User: The target is an HTH gntR-type domain-containing protein from Bacillales.

Target sequence: MAWEPNRASKKPLYKQITEYVENNIANGAFPPEKQLPSERALAKELKVNRSTVVAAYDELQAVGLIQRI

Starting antibody Fv, each chain numbered sequentially: VH: QVQLVQSGAEVKKPGSSVKVSCKASGGTFNSYGISWVRQAPGQGLEWMGGIITRSGNTNYAQKFQGRVTITADESTSTAYMELSSLRSEDTAVYYCARPRSDSGKWVVFSFGTMEIWGQGTTVTVSS VL: QSALTQPASVSASPGQSITISCTGTSSDVRDLEYVSWYQQHPGKAPKLLIFDVSKRPSGVSHRFSGSKSGNTASLTISGLQAEDEADYYCASDASNNRLVFGTGTKVTVL

Structure prediction before any mutation:
């Protein structure tokens, strides 16, 4: 991914990740069935705690935008 | 073994409704979508719609919008498809299906891969 | 109305190879990146043969292979056997998180 969170923002990191994924689904950049990075891989790439990615992915799953298969 | 077991055959009059059940066993119910697919005699497969079991969100094919209602009951691990205002053209076998369950990969949601299928429910609409 | 078109029928002799095409006919069915294929014998539920264009589920024979080029996906059955006589359907994602099946192909083993 060519995106990274803005650490100077007051918005929590997990919300920034959630919004990034939501926006890319909405604009078609992330089409249905597209594989996303694992929680561990994304945490390493973005240099955030794994728990931050877990929280973002859990929110996205809860609203039905992503699924684990 | 993960299985989908559907309710039995139905004979219905035009104008009535039918509700078909699809009970999941041998796996997790709340982490994927359940699709409903029908097949009229001598015809191809037709996707009707589906439900995301965790959120309860539904998507319907345009052809069935307004006539089909898909629901799920996590406590009984059962999905339902109700089709109203039945016509003779609704005579078909109705299947439920769910996607494959694999390594726990995260993907953008889709109903697109149906590995596990119910046995089918024949619905006959006649006067 | 289906946005995925397949030939109505294909036939060949045992041991031969056949290819079934699945062509997107509208913008509603994007580039076919995530096509799946299903086999259906008479009186039975469909069986998943191929997902993600070319991947086989566990237990599906290596005689079945999938590919795509442009807006056409293809299922190839090599070493055709009598048990391969069935109906075959492609499926793909459509807009608004919907799904579309192809028109279906009857395979006859001569």
């Amino acid at each position: 991914m060519a995106w990274e969170p803005n650490r100077a923002s007051k918005k929590p990191l997990y919300k920034q990740i959630t919004e990034y994924v939501e926006n890319n689904i909405a604009n078609g950049a992330f089409p249905p069935e597209k594989q996303l990075p694992s929680e561990r891989a994304l945490a390493k790439e973005l240099k955030v705690n794994r728990s931050t990615v877990v929280a973002a992915y859990d929110e996205l799953q809860a609203v039905g935008l992503i699924q684990r298969i | 073994q993960v299985q989908l077991v559907q309710s039995g055959a139905e004979v219905k009059k035009p104008g009535s409704s039918v509700k078909v059940s699809c009970k999941a066993s041998g796996g997790t119910f709340n982490s994927y979508g359940i699709s409903w697919v029908r097949q009229a005699p001598g015809q191809g497969l037709e996707w009707m719609g589906g439900i995301i079991t965790r959120s309860g969100n539904t998507n319907y094919a345009q052809k069935f919008q307004g006539r089909v209602t898909i629901t799920a009951d996590e406590s009984t691990s059962t999905a339902y498809m109700e089709l109203s205002s039945l016509r003779s053209e609704d005579t078909a076998v109705y299947y439920c299906a769910r996607p494959r369950s694999d390594s726990g990969k995260w993907v953008v949601f889709s109903f697109g891969t149906m590995e596990i299928w119910g046995q089918g429910t024949t619905v006959t609409v006649s006067s | 109305q289906s946005a995925l078109t397949q030939p109505a029928s294909v036939s060949a002799s045992p041991g031969q190879s056949i290819t079934i095409s699945c062509t997107g006919t509208s913008s509603d069915v994007r580039d076919l990146e995530y096509v799946s294929w299903y086999q259906q014998h008479p009186g039975k539920a469909p069986k998943l043969l191929i997902f993600d264009v070319s991947k086989r589920p566990s237990g599906v024979s290596h005689r079945f292979s999938g590919s795509k080029s442009g807006n056409t996906a293809s299922l190839t059955i090599s070493g055709l056997q009598a048990e391969d006589e069935a109906d075959y359907y492609c499926a793909s994602d459509a807009s608004n998180n919907r799904l579309v099946f192809g028109t279906g192909t009857k395979v006859t083993v001569l």

Expert: Every structure and binding outcome discussed here is computed, not measured.

User: With H: and L: marking the antibody chains and target residues unprefixed, what does H:R54→I + H:F109→L do?

Expert: H:R54 forms a salt bridge with D58 and hydrogen-bonds to Q61, while H:F109 lies against L65, I66 and Q67. Predicted binding is much weaker, with no reliable pose. Isoleucine cannot replace arginine's polar bonds, but either swap could be responsible.

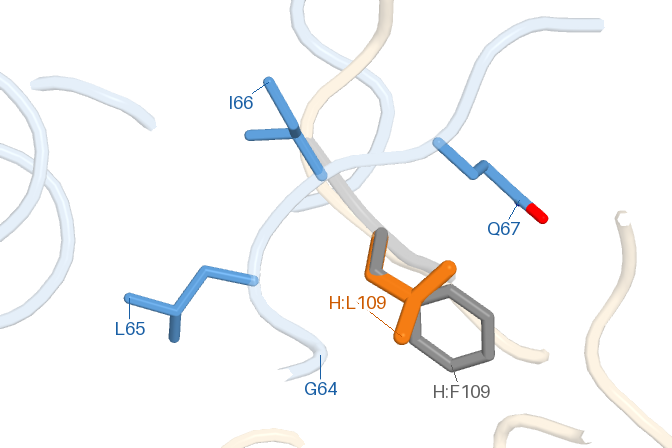
H:F109→L beside G64 to Q67, with the old side chain gray, the new one orange and target residues blue. These views use one predicted model apiece and draw its polar contacts as dashes; the text goes by what most predictions agree on, which may be fewer bonds.

User: And H:F109→S alone?

Expert: Besides its ring contacts, H:F109 pairs backbones with L65. The swap brings a predicted gain and becomes the parent, the design that further swaps build on. Serine keeps that pairing and adds hydrogen bonds to the backbone of G64, L65 and I66. These exposed backbone groups seem to suit a small hydroxyl better than a ring.

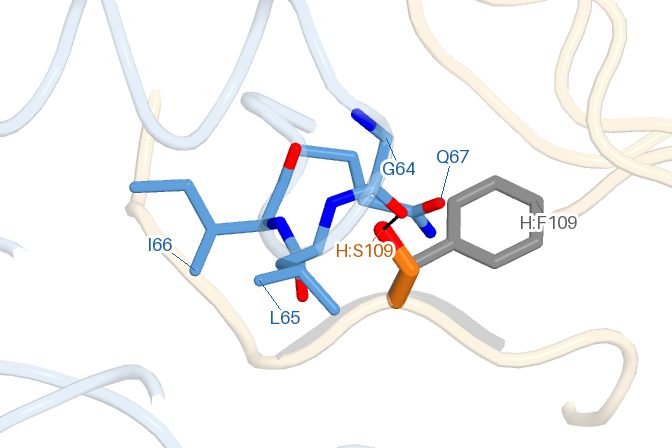
H:F109→S beside G64, L65, I66 and Q67.

User: What about H:N30→S + H:G33→A + H:T113→S?

Expert: H:N30 has no lasting contact, H:G33 grazes Q67, and H:T113 hydrogen-bonds to E33. Predicted binding is stronger, so all three carry forward. Their own contacts stay the same, although H:D102 now rests against I69. The contacts do not single out a cause.

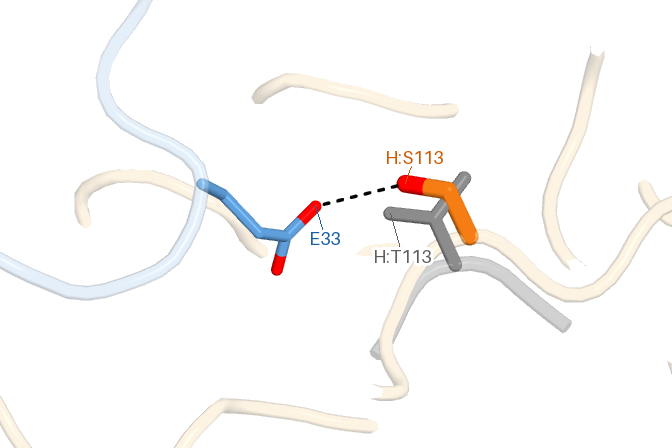
H:T113→S near E33.

User: How does H:S55→R + H:R100→L + H:S109→D fare?

Expert: H:S55 touches V63, H:R100 brushes I69, and H:S109 bonds to Q67 and the G64 to I66 backbone. The predicted loss is large, and no dependable pose emerges. Aspartate cannot donate hydrogen bonds to backbone carbonyls as serine can, though the other swaps may contribute.

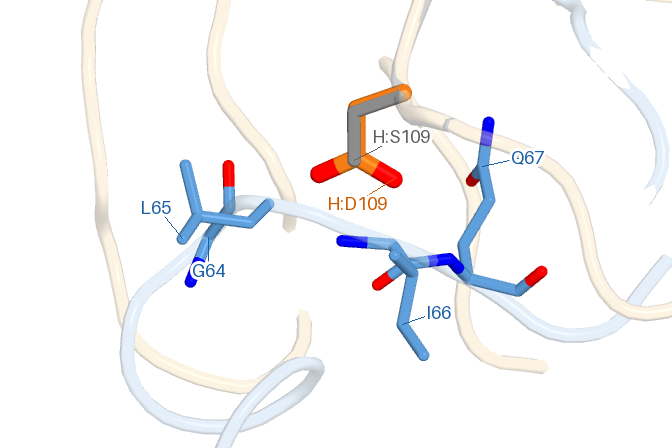
H:S109→D beside G64, L65, I66 and Q67.

User: What if H:S109→F restores the original residue?

Expert: This exchanges the serine that bonds along G64 to Q67. Predicted binding is far weaker, without a trustworthy pose, which supports the value of the hydroxyl. The starting design does dock with phenylalanine, so its cost may depend on the other swaps now present.

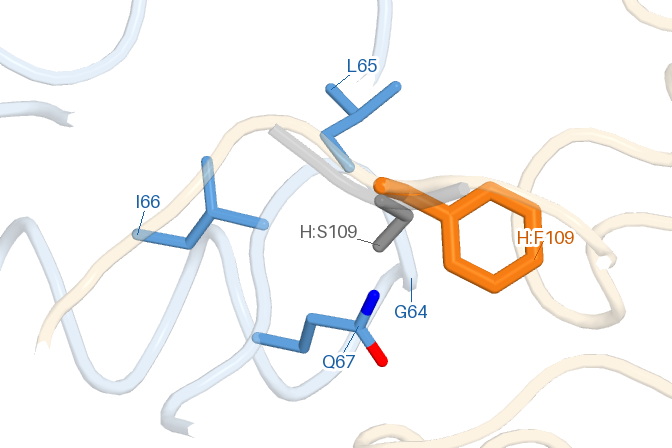
H:S109→F beside G64, L65, I66 and Q67.

User: And H:S55→W?

Expert: H:S55 sits against V63. The variant shows a large predicted loss and has no convincing placement. Tryptophan is probably too bulky for this spot.

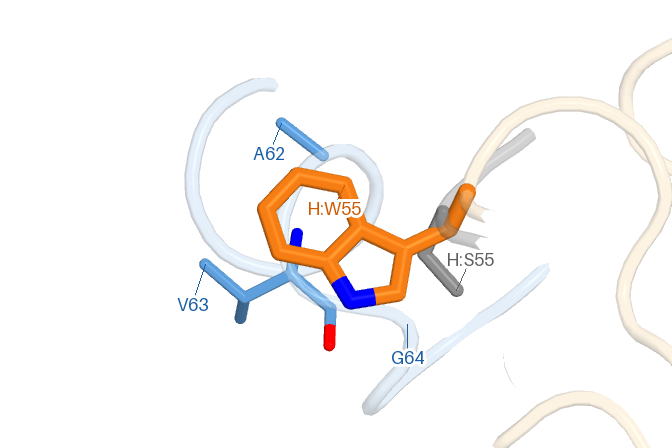
H:S55→W near A62, V63 and G64, with the variant laid onto the parent's pose.

User: What comes of H:S109→P + L:D93→Y?

Expert: H:S109 bonds along G64 to Q67, and L:D93 touches P32 and E33, placing two negative charges close together. Predicted binding is much weaker. L:Y93 gains a hydrogen bond to E33, but H:P109 only rests against L65 to Q67. Lacking both a hydroxyl and a backbone NH, proline is the likelier cause.

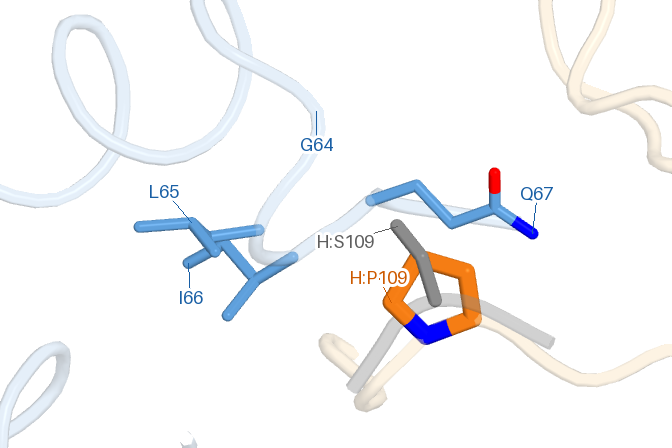
H:S109→P beside G64, L65, I66 and Q67.

User: What does H:V107→M do?

Expert: H:V107 contacts E33, K34 and I69 and pairs backbones with Q67. Predicted binding is about the same, and the parent stays. Methionine keeps the pairing and trades side-chain contact with K34 for Q67, suggesting room for more than one hydrophobic shape.

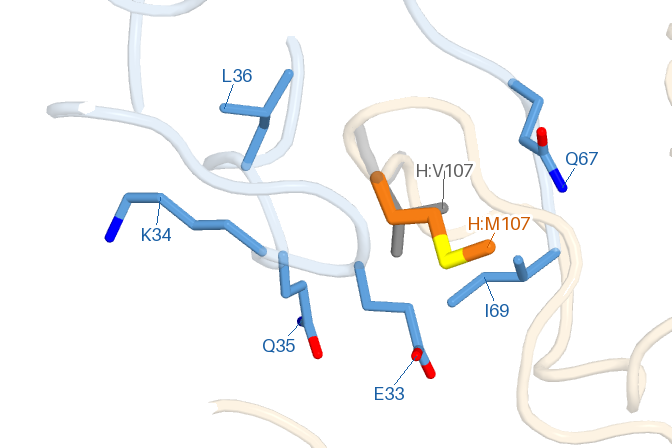
H:V107→M among E33 to L36, Q67 and I69.

User: And H:S31→Q + H:R100→W + H:V107→E?

Expert: H:S31 skims Q67 and R68, H:R100 skims I69, and H:V107 lies among E33, K34 and I69. The result is a large predicted loss with no reliable pose. Glutamate would put a negative charge beside E33, a plausible penalty that cannot be separated from the other swaps.

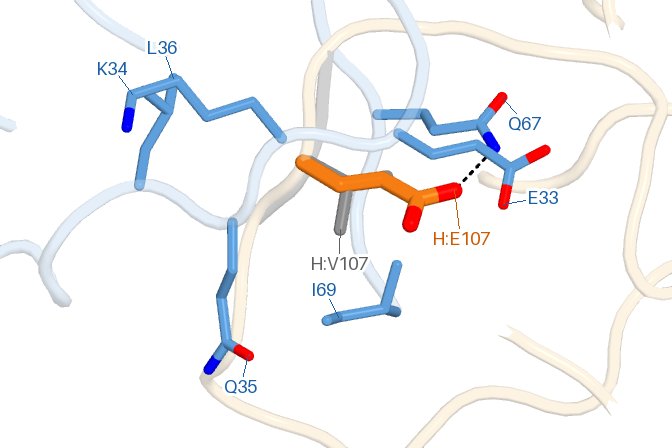
H:V107→E among E33 to L36, Q67 and I69.

User: How about H:R54→N + H:D102→M + H:G104→W?

Expert: H:R54 hydrogen-bonds to Q61. H:D102 and H:G104 both pair backbones with I69, and the glycine also bonds to R68. Predicted binding is far weaker, and the pose is uncertain. Tryptophan may distort the loop at the glycine, or asparagine may fall short of Q61.

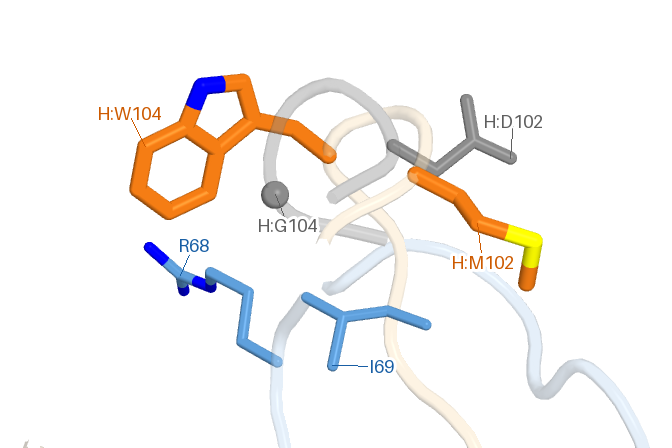
H:G104→W and H:D102→M near R68 and I69.

User: What happens with H:R54→K + L:D93→Y?

Expert: H:R54 bonds to Q61, and L:D93 sits by P32 and the like-charged E33. This pair gives a predicted gain and becomes the parent. Lysine keeps the Q61 bond, while tyrosine replaces repulsion with a hydrogen bond to E33. L:R30 also reaches the G28 backbone, and L:D52 is no longer close to E33. Less charge conflict is a likely reason, though neither swap is tested alone.

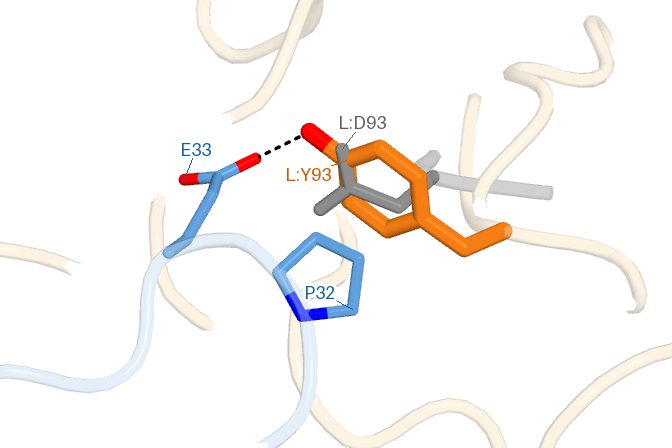
L:D93→Y beside P32 and E33.

User: And H:S110→G + H:F111→Y + H:M114→L?

Expert: H:S110 touches P32 and E33 and bonds to Q67 through its backbone, while the other two make no persistent contact. Predicted binding is stronger, and all three join the parent. Glycine only grazes those residues, H:Y111 and H:L114 still have no steady contact, and H:Y32 now meets I69. The contacts hardly explain the outcome, which may reflect loop shape.

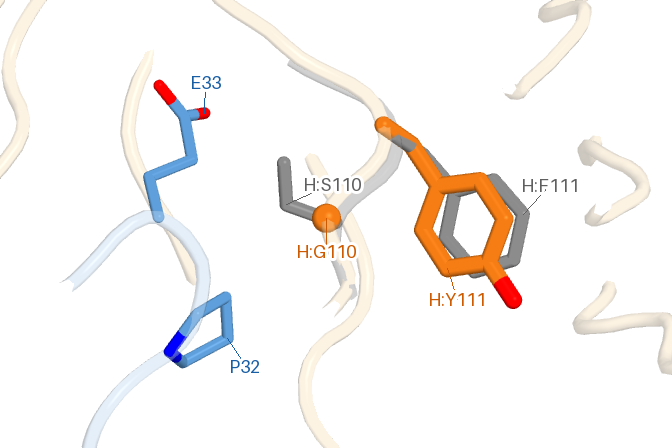
H:S110→G and H:F111→Y near P32 and E33.

User: What about H:S31→R + H:S103→Y + H:G104→R?

Expert: H:S31 brushes Q67 and R68, H:S103 brushes I69, and H:G104 bonds to R68 and I69 through its backbone. Predicted binding is weaker. All three new residues make only glancing contact, and both of glycine's bonds disappear. That may be the cost, along with added positive charge near R68.

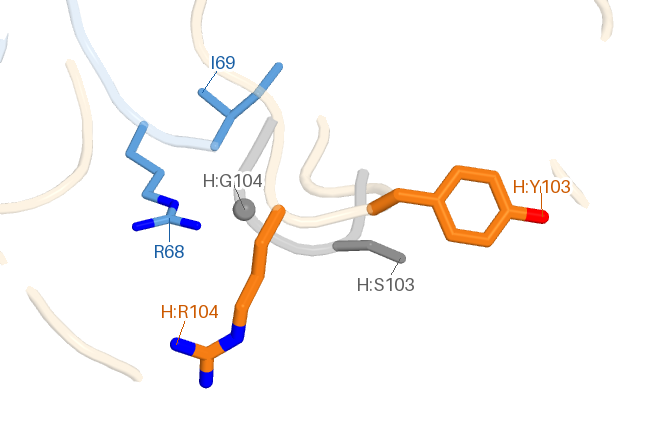
H:G104→R and H:S103→Y near R68 and I69.

User: And H:G104→K by itself?

Expert: This replaces the same glycine, bonded to R68 and I69. It yields a predicted loss. Lysine keeps the I69 pairing but loses the R68 bond, and H:D102 lets go of I69. The loop probably needs glycine's small size or backbone freedom here, consistent with the tryptophan and arginine variants.

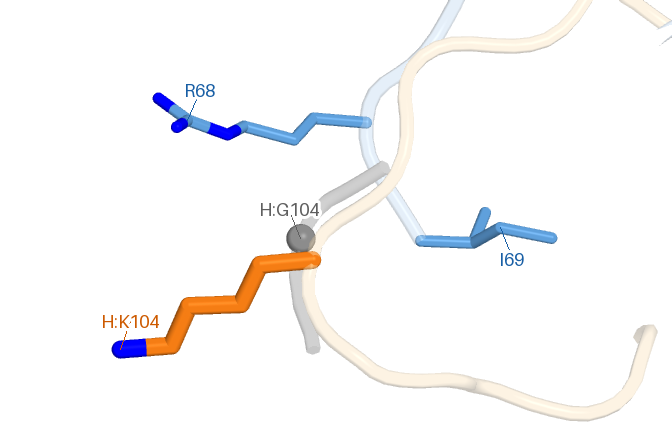
H:G104→K near R68 and I69.

User: How does H:S31→D + H:K105→I + H:S113→T do?

Expert: H:S31 lightly touches Q67 and R68, H:K105 pairs backbones with I69, and H:S113 bonds to E33. Predicted binding is much weaker. Those bonds survive, and isoleucine adds contact with Q35 and I69, but H:D102 loses I69 and L:D52 again approaches E33. These indirect changes may outweigh the extra packing.

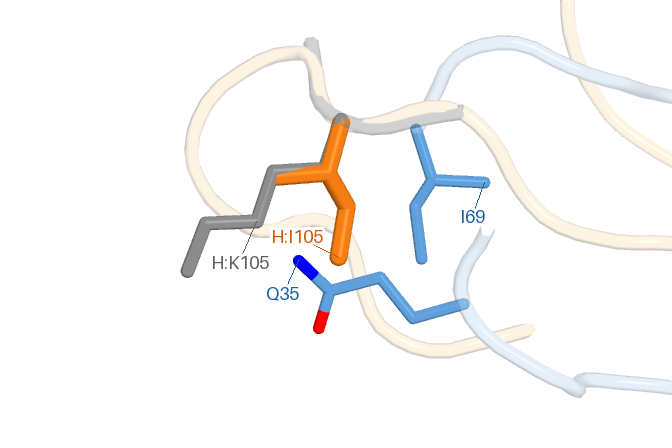
H:K105→I beside Q35 and I69.

User: What of H:K105→L + H:W106→E + L:Y34→N?

Expert: H:K105 pairs with I69, and L:Y34 covers P31, E33 and K34. H:W106 pairs backbones with L36 and nestles among Y57, Q61 and I66 to R68. A large predicted loss follows, and the pose shifts. H:L105 now touches R68, H:E106 moves to E33, Q67 and I69, and L:N34 bonds to E33. Removing tryptophan's broad surface probably lets the loop slip, though no variant isolates that swap.

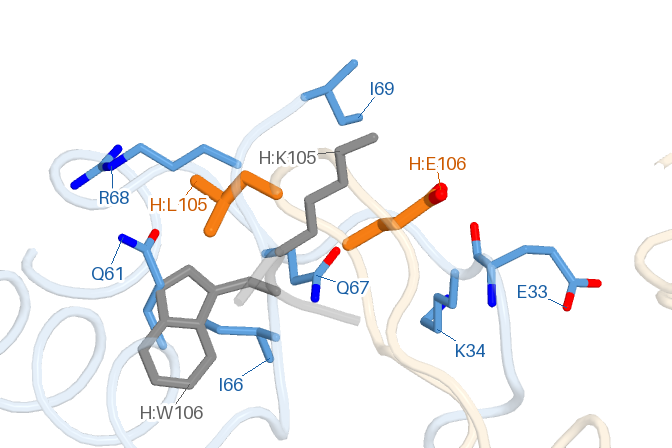
H:W106→E and H:K105→L near E33, K34, Q61 and I66 to I69, with the parent laid onto the new pose.

User: And H:S101→W?

Expert: H:S101 makes only slight contact with I69. Predicted binding is weaker. Tryptophan lies against I69 and H:S103 gains a backbone bond there, but the H:Y32 contact and H:D102 pairing are lost. The ring seems to displace more useful interactions than it adds.

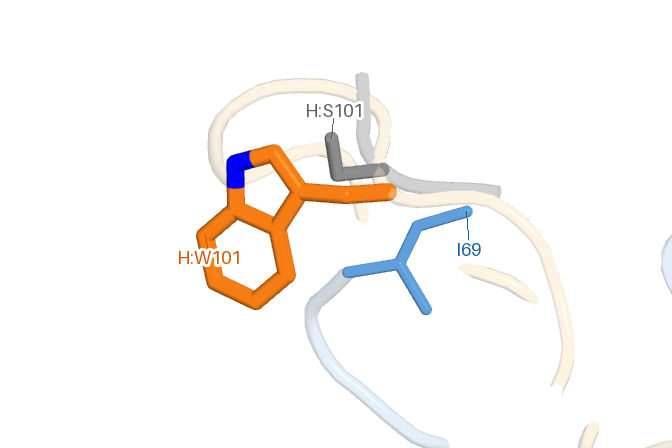
H:S101→W beside I69.

User: What does H:S55→Q + H:S113→P + L:N97→L do?

Expert: H:S55 skims Q61 to G64, H:S113 bonds to E33, and L:N97 touches P32. The predicted loss is large. Glutamine bonds to the Q61 backbone and leucine still touches P32, but proline gives up the E33 bond. L:D52 also nears E33, and H:D102 loses its I69 pairing. Proline is a plausible cause, though the swaps are not separated.

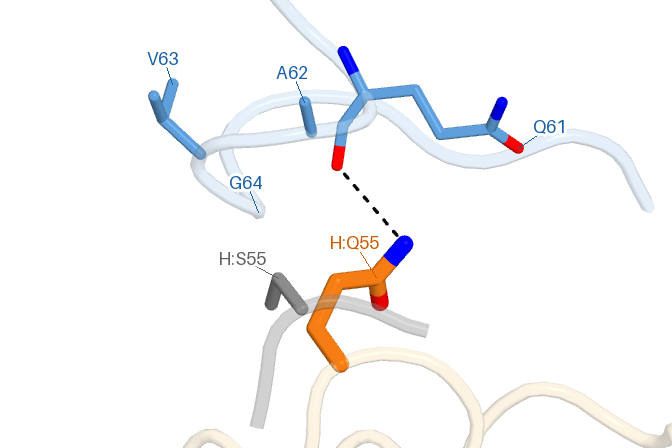
H:S55→Q beside Q61, A62, V63 and G64.

User: Which design comes out best, and what does this target want?

Expert: The best is the parent formed by H:S110→G + H:F111→Y + H:M114→L, which also carries H:N30→S + H:G33→A + H:R54→K + H:F109→S + H:T113→S + L:D93→Y. Its predicted binding is much stronger than the starting design's, with a confidently modelled interface.

Its sequence: VH: QVQLVQSGAEVKKPGSSVKVSCKASGGTFSSYAISWVRQAPGQGLEWMGGIITKSGNTNYAQKFQGRVTITADESTSTAYMELSSLRSEDTAVYYCARPRSDSGKWVVSGYGSLEIWGQGTTVTVSS VL: QSALTQPASVSASPGQSITISCTGTSSDVRDLEYVSWYQQHPGKAPKLLIFDVSKRPSGVSHRFSGSKSGNTASLTISGLQAEDEADYYCASYASNNRLVFGTGTKVTVL

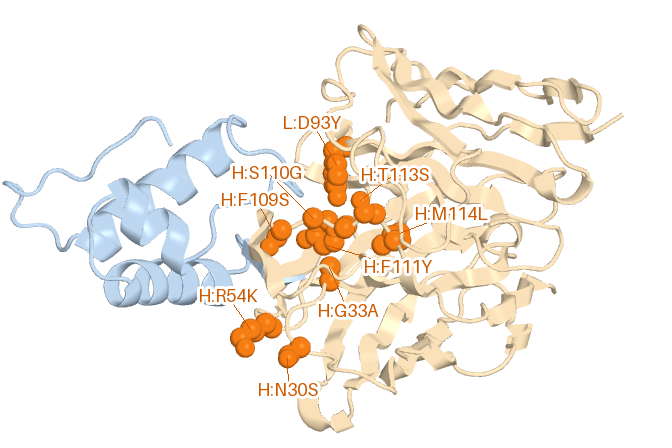
The whole final complex, with the target pale blue, the binder pale orange and side chains that differ from the start as orange spheres.

The predictions favor a third heavy-chain hypervariable loop that pairs its backbone with L65, Q67 and I69 on one side and E33, K34 and L36 on the other. H:W106 supplies a broad aromatic surface by Y57 and I66, and H:V108 fills the patch formed by I25, F30, P31, P32 and L36, although neither is tested alone. Single swaps support a small hydroxyl at H:109, glycine at H:104 and serine over tryptophan at H:55 and H:101. Either valine or methionine suits H:107.

With less certainty, the predictions favor a long, basic side chain at H:54 by Q61 and neutral hydrogen-bond donors around E33, such as H:S113 and L:Y93. They argue against acidic residues near E33, proline in place of a hydrogen-bonding serine, and added bulk that disturbs the backbone pairing with I69.